The target is a dual specificity protein phosphatase family protein from Chloroflexota, possibly a single domain of it.

Target sequence: MRNIQGVSPQSLSQITPRLYVGGQQRKHGLARLEARGIQAVVNLRGESDDAARGVAPEHYLWLPTTDDAPPMVAELARAATFIATQIAAGRGVYIHCAAGVGRAPTTAAAYLVSTGVSPAEAWATVRQGRPFIRPTPPQIEIVSSFAQYLAIEKE

Starting binder sequence: QKKKKEKKKDKNKALALANQLTKKLKKLAKKIKSGKYSRKDIKELFRIEVELSDIVREYFRNSELFEKFYKLVRKFDKVLVRALKKQ

Folding the sequences together gives this model.
């Protein structure tokens, strides 16, 4: 894990070269990430909107999700498209919730599924980058449901 | 000035569309719950959820309408998830 000034290494995990998962950054944290090329943010906190707090970057997606609950399948699809677009543009993407152990890892796993890997491989990749994640059973299941939807969409 | 007036006109159109999509969502969810549905119905439910979610996030972010529509979409996403498990 790379130490970014003013950001604890344990609060930020790199999952792939341009994909990061973590918890809620402090007042200037998102700006520091942006300065380092992590210019896009996906926020899963239903209880807090970075844009309403005036700290969201230009490339920002808010997908409010109740803690311990899965994001909706529609939201995972939106997140996957947004993340793919940002990475294709050369931007790093930070996916966050409050503690970065449930909602955000789930969304990262769903994105990885959208790139063609299985749910099991997606979770393995996320856990390799952030070993202490604690997704709930519904959060694990929604990634499998998303994979099933993607298979149906291809038909 | 022109952008603000155009944005308000778009917001009014967005509300009308959101209400229309909500009615479609309710009818489709009832069909899916009845057990007499196809994969085409699953795809349509998903498409409506995406479109409604996008409208709500784009036009109603800091409004009581956000909470109302978001709860509706989340309620019907459970119908989608249940149907996906049966595939």
């Amino acid at each position: 894990m790379r130490n970014i000034q003013g950001v604890s290494p344990q609060s930020l995990s790199q999952i792939t070269p341009r994909l990061y998962v973590g918890g809620q950054q402090r007042k200037h944290g998102l700006a520091r990430l942006e300065a380092r090329g992590i210019q896009a943010v996906v926020n899963l906190r239903g209880e807090s909107d970075d844009a309403a707090r005036g700290v969201a970057p230009e490339h920002y997606l808010w997908l409010p999700t109740t803690d311990d609950a899965p994001p909706m399948v529609a939201e995972l699809a939106r997140a996957a498209t947004f993340i793919a677009t940002q990475i294709a543009a050369g931007r790093g993407v930070y996916i966050h919730c409050a503690a970065g152990v449930g909602r955000a890892p789930t969304t990262a796993a769903a994105y990885l599924v959208s790139t063609g890997v299985s749910p099991a491989e997606a979770w393995a990749t996320v856990r390799q980058g952030r070993p202490f994640i604690r997704p709930t059973p519904p959060q694990i299941e929604i990634v499998s449901s998303f994979a099933q939807y993607l298979a149906i969409e291809k038909e | 000035q022109k952008k603000k007036k155009e944005k308000k006109k778009d917001k009014n159109k967005a509300l009308a569309l959101a209400n229309q999509l909500t009615k479609k969502l309710k009818k489709l969810a009832k069909k899916i719950k009845s057990g007499k549905y196809s994969r085409k119905d699953i795809k349509e439910l998903f498409r409506i959820e995406v479109e409604l979610s996008d409208i709500v996030r784009e036009y109603f972010r800091n409004s009581e309408l956000f909470e109302k529509f978001y709860k509706l979409v989340r309620k019907f996403d459970k119908v989608l998830v249940r149907a996906l498990k049966k595939q």

All structures and binding effects described here are computed predictions, and none has been measured.

The first variant, L84I, comes out ahead of the starting design in the prediction. In helix 3 of the binder, Leu84 rests against the target's Ser145, Gln148 and Tyr149. Isoleucine keeps the latter two and exchanges Ser145 for Ile152, while binder Ile42 gains a contact with Tyr149. The β-branched side chain may fit this face of the target helix better. This variant becomes the incumbent, the design on which further substitutions are made and against which they are judged.

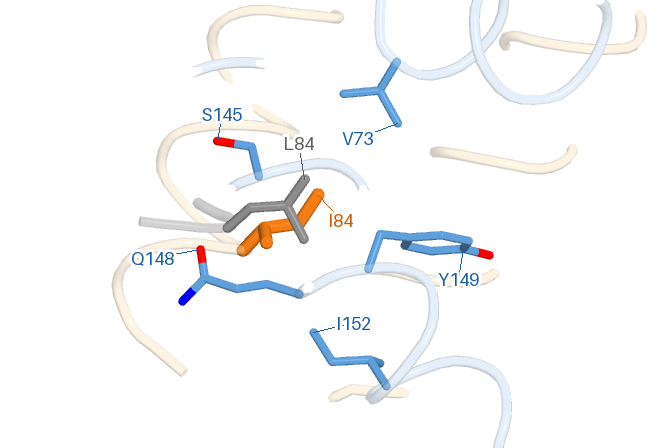
L84I beside target Val73, Ser145, Gln148, Tyr149 and Ile152, with the old side chain in gray, the new one in orange and target residues in blue. The close-ups each come from a single predicted structure, whose polar contacts are dashed; the text goes by what most predictions agree on, which may be fewer bonds.

With I42F+R57Q, the design comes out far behind in the prediction. Both positions lie in binder helix 2. Phe42 loses the contact with target Tyr149 and finds no lasting replacement. Arg57 lies against target Leu63, close to the like charge of Arg78, whereas Gln57 touches Arg78 and hydrogen-bonds to the backbone of target Trp62. Binder Gln87 also leaves target Ile152. Any relief of charge repulsion appears to be outweighed, although the cost cannot be assigned to either substitution alone.

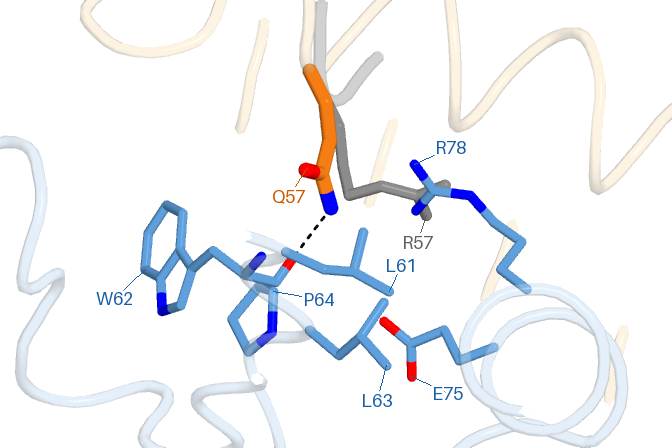
R57Q with target Trp62, Leu63, Pro64 and Arg78.

R39G+F66L comes out far behind the incumbent. Arg39, in binder helix 2, contacts target Ile152 and forms a salt bridge with Glu155, while Phe66, in helix 3, covers target Pro64. The variant cannot be placed reliably on the target, so its contacts are unknown. Glycine removes the charged side chain and tends to destabilize helices, and leucine offers proline no aromatic face; either could contribute.

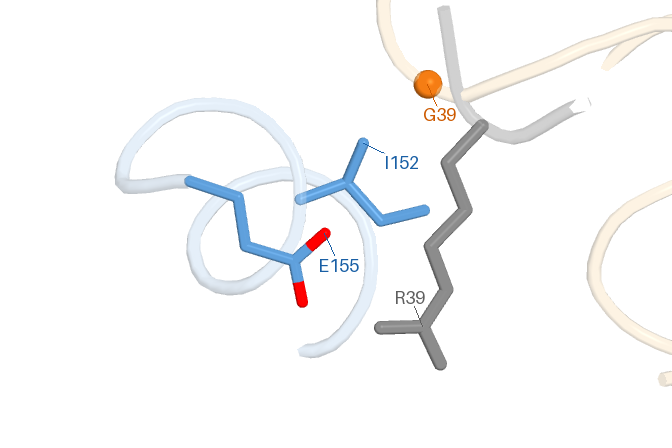
R39G with target Ile152 and Glu155.

The prediction puts L80M behind the incumbent. Leu80, in binder helix 3, only grazes target Val73, and methionine makes fuller contact with it. The contacts therefore do not explain the result, though ordering the more flexible methionine may carry a cost.

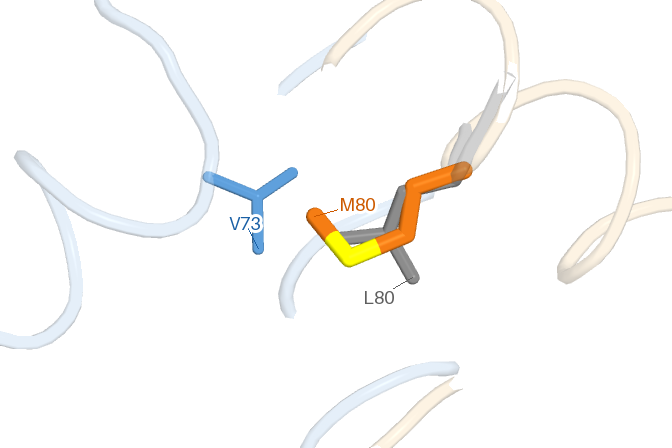
L80M next to target Val73.

D77N comes out behind in the prediction. Asp77, in binder helix 3, sits against target Met72 and hydrogen-bonds to the backbone of target Val73. Asparagine preserves the packing but loses the hydrogen bond. Since the two side chains are similar in size, the likely difference is that a charged carboxylate is the stronger acceptor for a backbone NH.

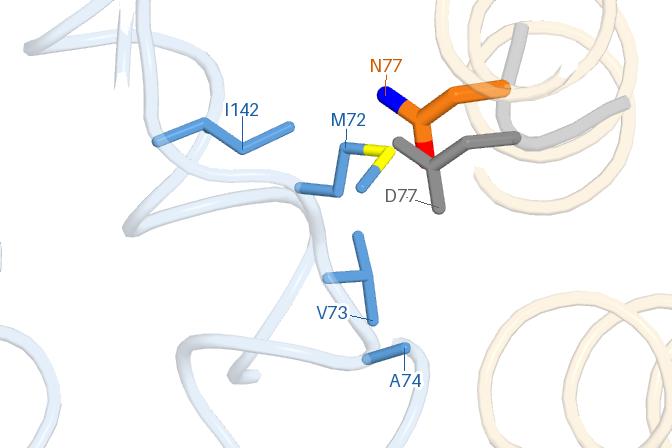
D77N among target Met72, Val73, Ala74 and Ile142.

The charge reversal E49K, in binder helix 2, falls behind the incumbent. Glu49 just reaches target Ala74, and lysine lies more fully against it. Meanwhile, binder Arg57 gives up target Leu63 and forms a salt bridge with target Glu75. The new contacts may not repay that rearrangement, and added positive charge may be unwelcome on an already basic binder.

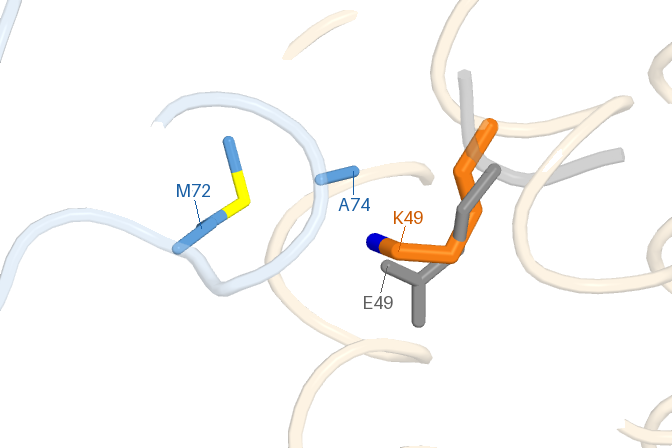
E49K near target Met72 and Ala74.

For R57S, the predicted result is far behind the incumbent. Serine removes the positive charge near target Arg78, but it also loses the packing against Leu63 and only brushes target Trp62, Pro64 and Arg78. The reach of arginine seems to matter more here than its unfavorable charge pairing, a reading consistent with the earlier variant containing the shorter Gln57.

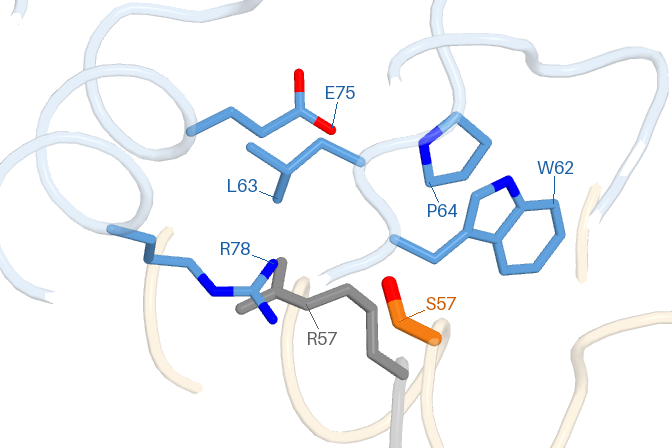
R57S with target Trp62, Leu63, Pro64, Glu75 and Arg78.

R74Y+L80V, a pair in binder helix 3, comes out far behind in the prediction. In the incumbent, Arg74 lies along target Met72 and Leu80 lightly touches target Val73. No dependable bound arrangement emerges for the variant. A rigid ring may fit poorly where arginine can bend, or valine may be too short at position 80, but these effects are not separated.

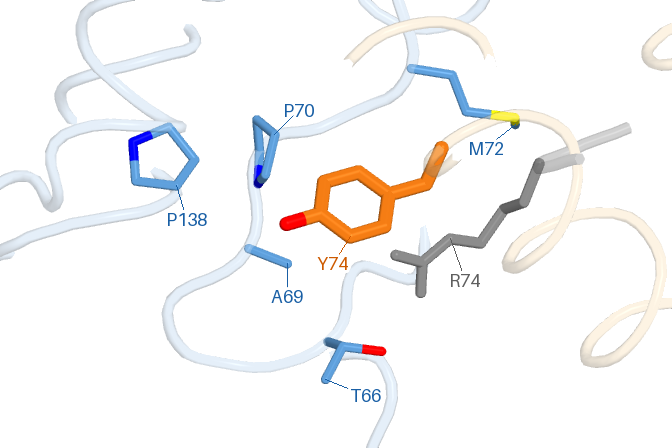
R74Y with target Thr66, Ala69, Pro70, Met72 and Pro138.

R47H comes out ahead in the prediction. Arg47, in binder helix 2, has no persistent partner on the target, whereas histidine makes glancing contact with target Tyr149 and Glu153. A compact polar ring could suit a site bordered by an aromatic and an acidic residue, though such light contacts are only a partial explanation. The incumbent now carries R47H+L84I.

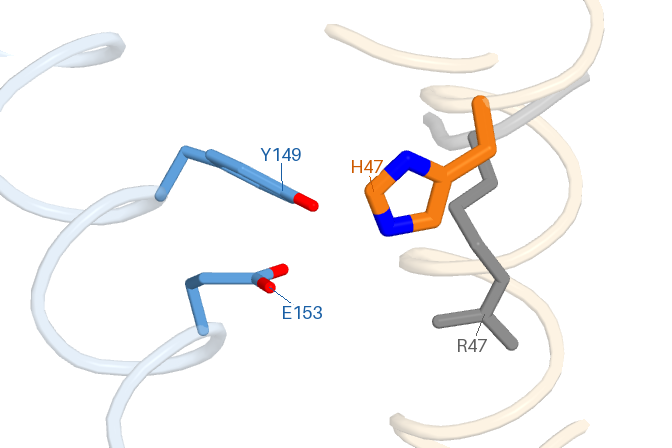
R47H beside target Tyr149 and Glu153.

Against this incumbent, I42W comes out far behind. Binder Ile42 rests on target Tyr149, and with tryptophan in its place the binding geometry becomes uncertain. Taken with the earlier variant containing Phe42, this suggests that the position has little room for an aromatic ring.

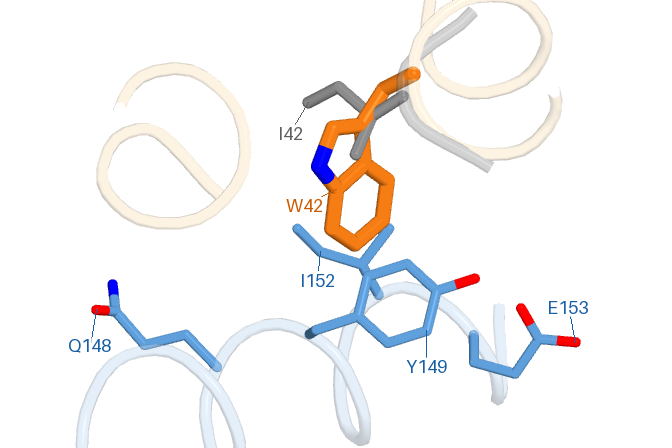
I42W, laid onto the earlier design's pose, with target Gln148, Tyr149, Ile152 and Glu153.

D54E comes out about level in the prediction. At this position in binder helix 2, both aspartate and glutamate form a salt bridge with target Arg78. The interaction apparently tolerates an extra methylene group without profiting from it, and Asp54 is retained.

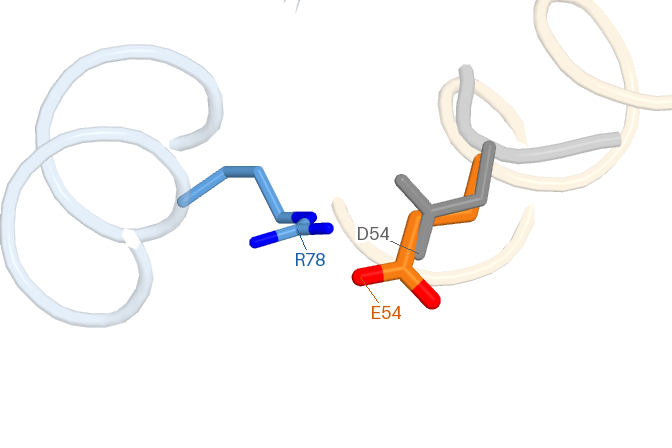
D54E opposite target Arg78.

The prediction places E49I roughly even with the incumbent. Isoleucine turns the marginal contact of binder Glu49 with target Ala74 into closer packing, and binder Leu80 settles against target Val73. As with lysine, more contact from position 49 brings no predicted advantage, although the neutral side chain is better tolerated than the positive one. Glu49 stays.

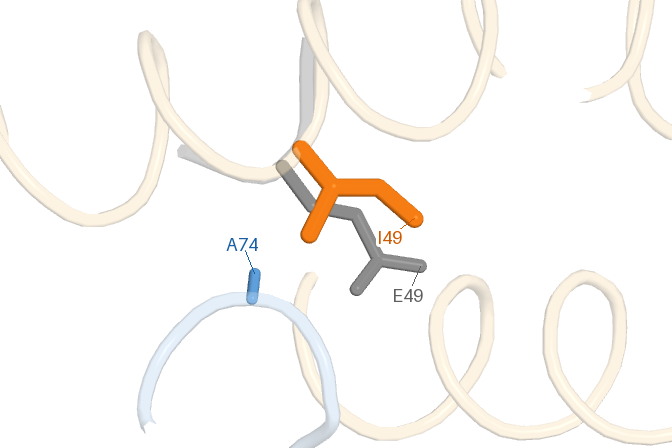
E49I next to target Ala74.

With F46N+I84V, the design comes out ahead in the prediction. Phe46, in binder helix 2, spans target Val73, Ala74, Ala77 and Tyr149. Asparagine touches only Ala74 and Tyr149, but it hydrogen-bonds to the backbone of the former and the side chain of the latter. Binder Val84 keeps target Gln148 and Tyr149 while losing Ser145, which Ile84 contacts in the incumbent.

Elsewhere, binder Ile42, Glu49 and Asp54 gain packing against target Ile152, Ala74 and Arg78, respectively. Binder Tyr70 and Val81 lose their packing against target Glu75 and Ile142, and binder Arg74 loses a hydrogen bond to the backbone of target Pro64. Smaller side chains and new polar bonds may let helix 2 seat more closely, but neither substitution can be credited alone. Both pass into the incumbent.

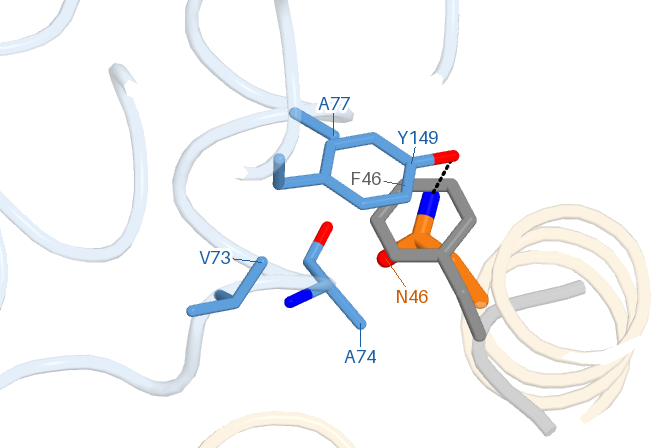
F46N among target Val73, Ala74, Ala77 and Tyr149.

D77A+V84Q lands far behind in the prediction. In the incumbent, binder Asp77 contacts target Met72 and Val73 and hydrogen-bonds to the target backbone at Val73 and Ala74, while binder Val84 meets target Gln148 and Tyr149. The variant yields no trustworthy model of the complex. Alanine cannot make those hydrogen bonds, which fits the setback with D77N, but a longer, polar side chain at position 84 may also contribute.

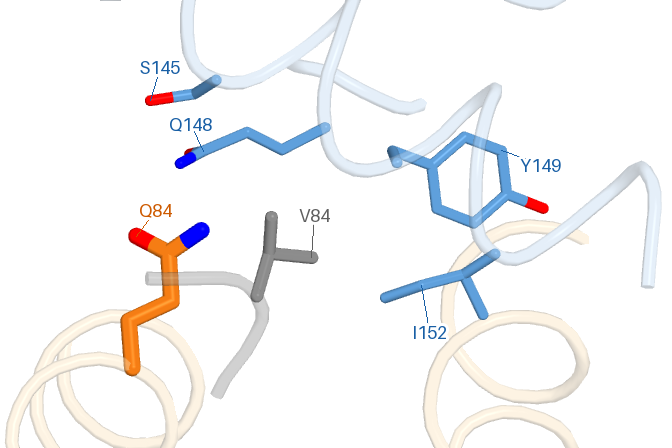
V84Q, superimposed on the earlier design's pose, with target Ser145, Gln148, Tyr149 and Ile152.

I42W+R61Y comes out far behind the incumbent. Binder Ile42 contacts target Tyr149 and Ile152, and Arg61, in a binder loop, forms a salt bridge with target Asp49 and leans on Trp62. How the variant would sit on the target is unresolved. Tyrosine cannot keep the salt bridge, but I42W already causes a large setback alone, so the effect of R61Y remains unknown.

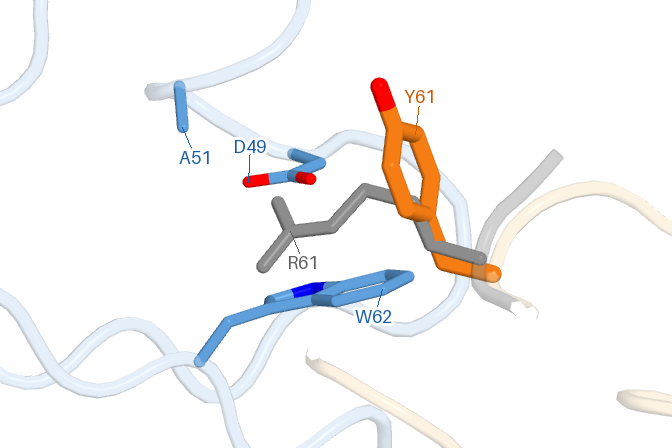
R61Y, overlaid on the earlier design's pose, with target Asp49, Ala51 and Trp62.

The best design overall carries F46N+R47H+L84V relative to the start. It comes out far ahead of the starting design in the prediction, and its interface is modelled with confidence.

Final binder sequence: QKKKKEKKKDKNKALALANQLTKKLKKLAKKIKSGKYSRKDIKELNHIEVELSDIVREYFRNSELFEKFYKLVRKFDKVLVRAVKKQ

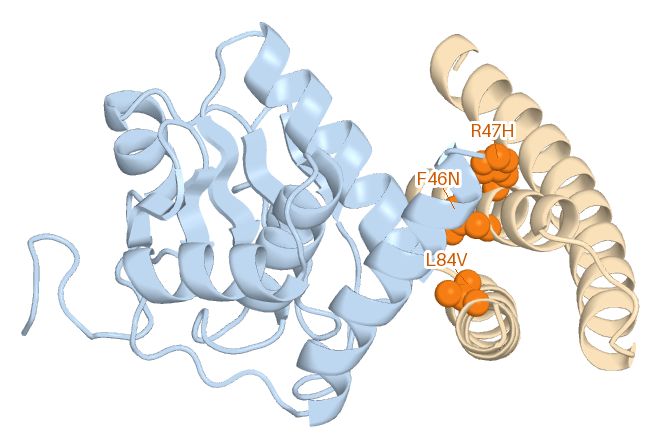
The whole final complex, with the target in pale blue, the binder in pale orange and side chains that differ from the start as orange spheres.

The predictions favor a binder that lays two helices over target Met72, Val73 and Ala74 and combines packing with hydrogen bonds to the backbone. Binder position 77 is best served by aspartate, while Tyr70, Val73 and Arg74 of the binder surround target Met72, and binder Leu80 meets target Val73. Along the target helix bearing Tyr149 and Ile152, compact side chains are favored: branched aliphatic residues at binder positions 42 and 84, and polar ones at 46 and 47. In the final model, binder Asn46, tested only together with Val84, links target Ala74 and Tyr149, and binder His47 hydrogen-bonds to target Glu153.

Around this center, the favored design keeps a long arginine at position 57, which in the final model bonds to the backbone of target Trp62, and an acid at position 54 facing target Arg78. Binder Arg39, Arg61 and Lys85 pair with target Glu155, Asp49 and Glu141, respectively, though their individual contributions are not isolated. The predictions argue against aromatic bulk at binder position 42, lysine at 49, shorter side chains at 57, loss of the carboxylate at 77 and methionine at 80. Extra contact at positions 49 and 80 does not by itself improve predicted binding.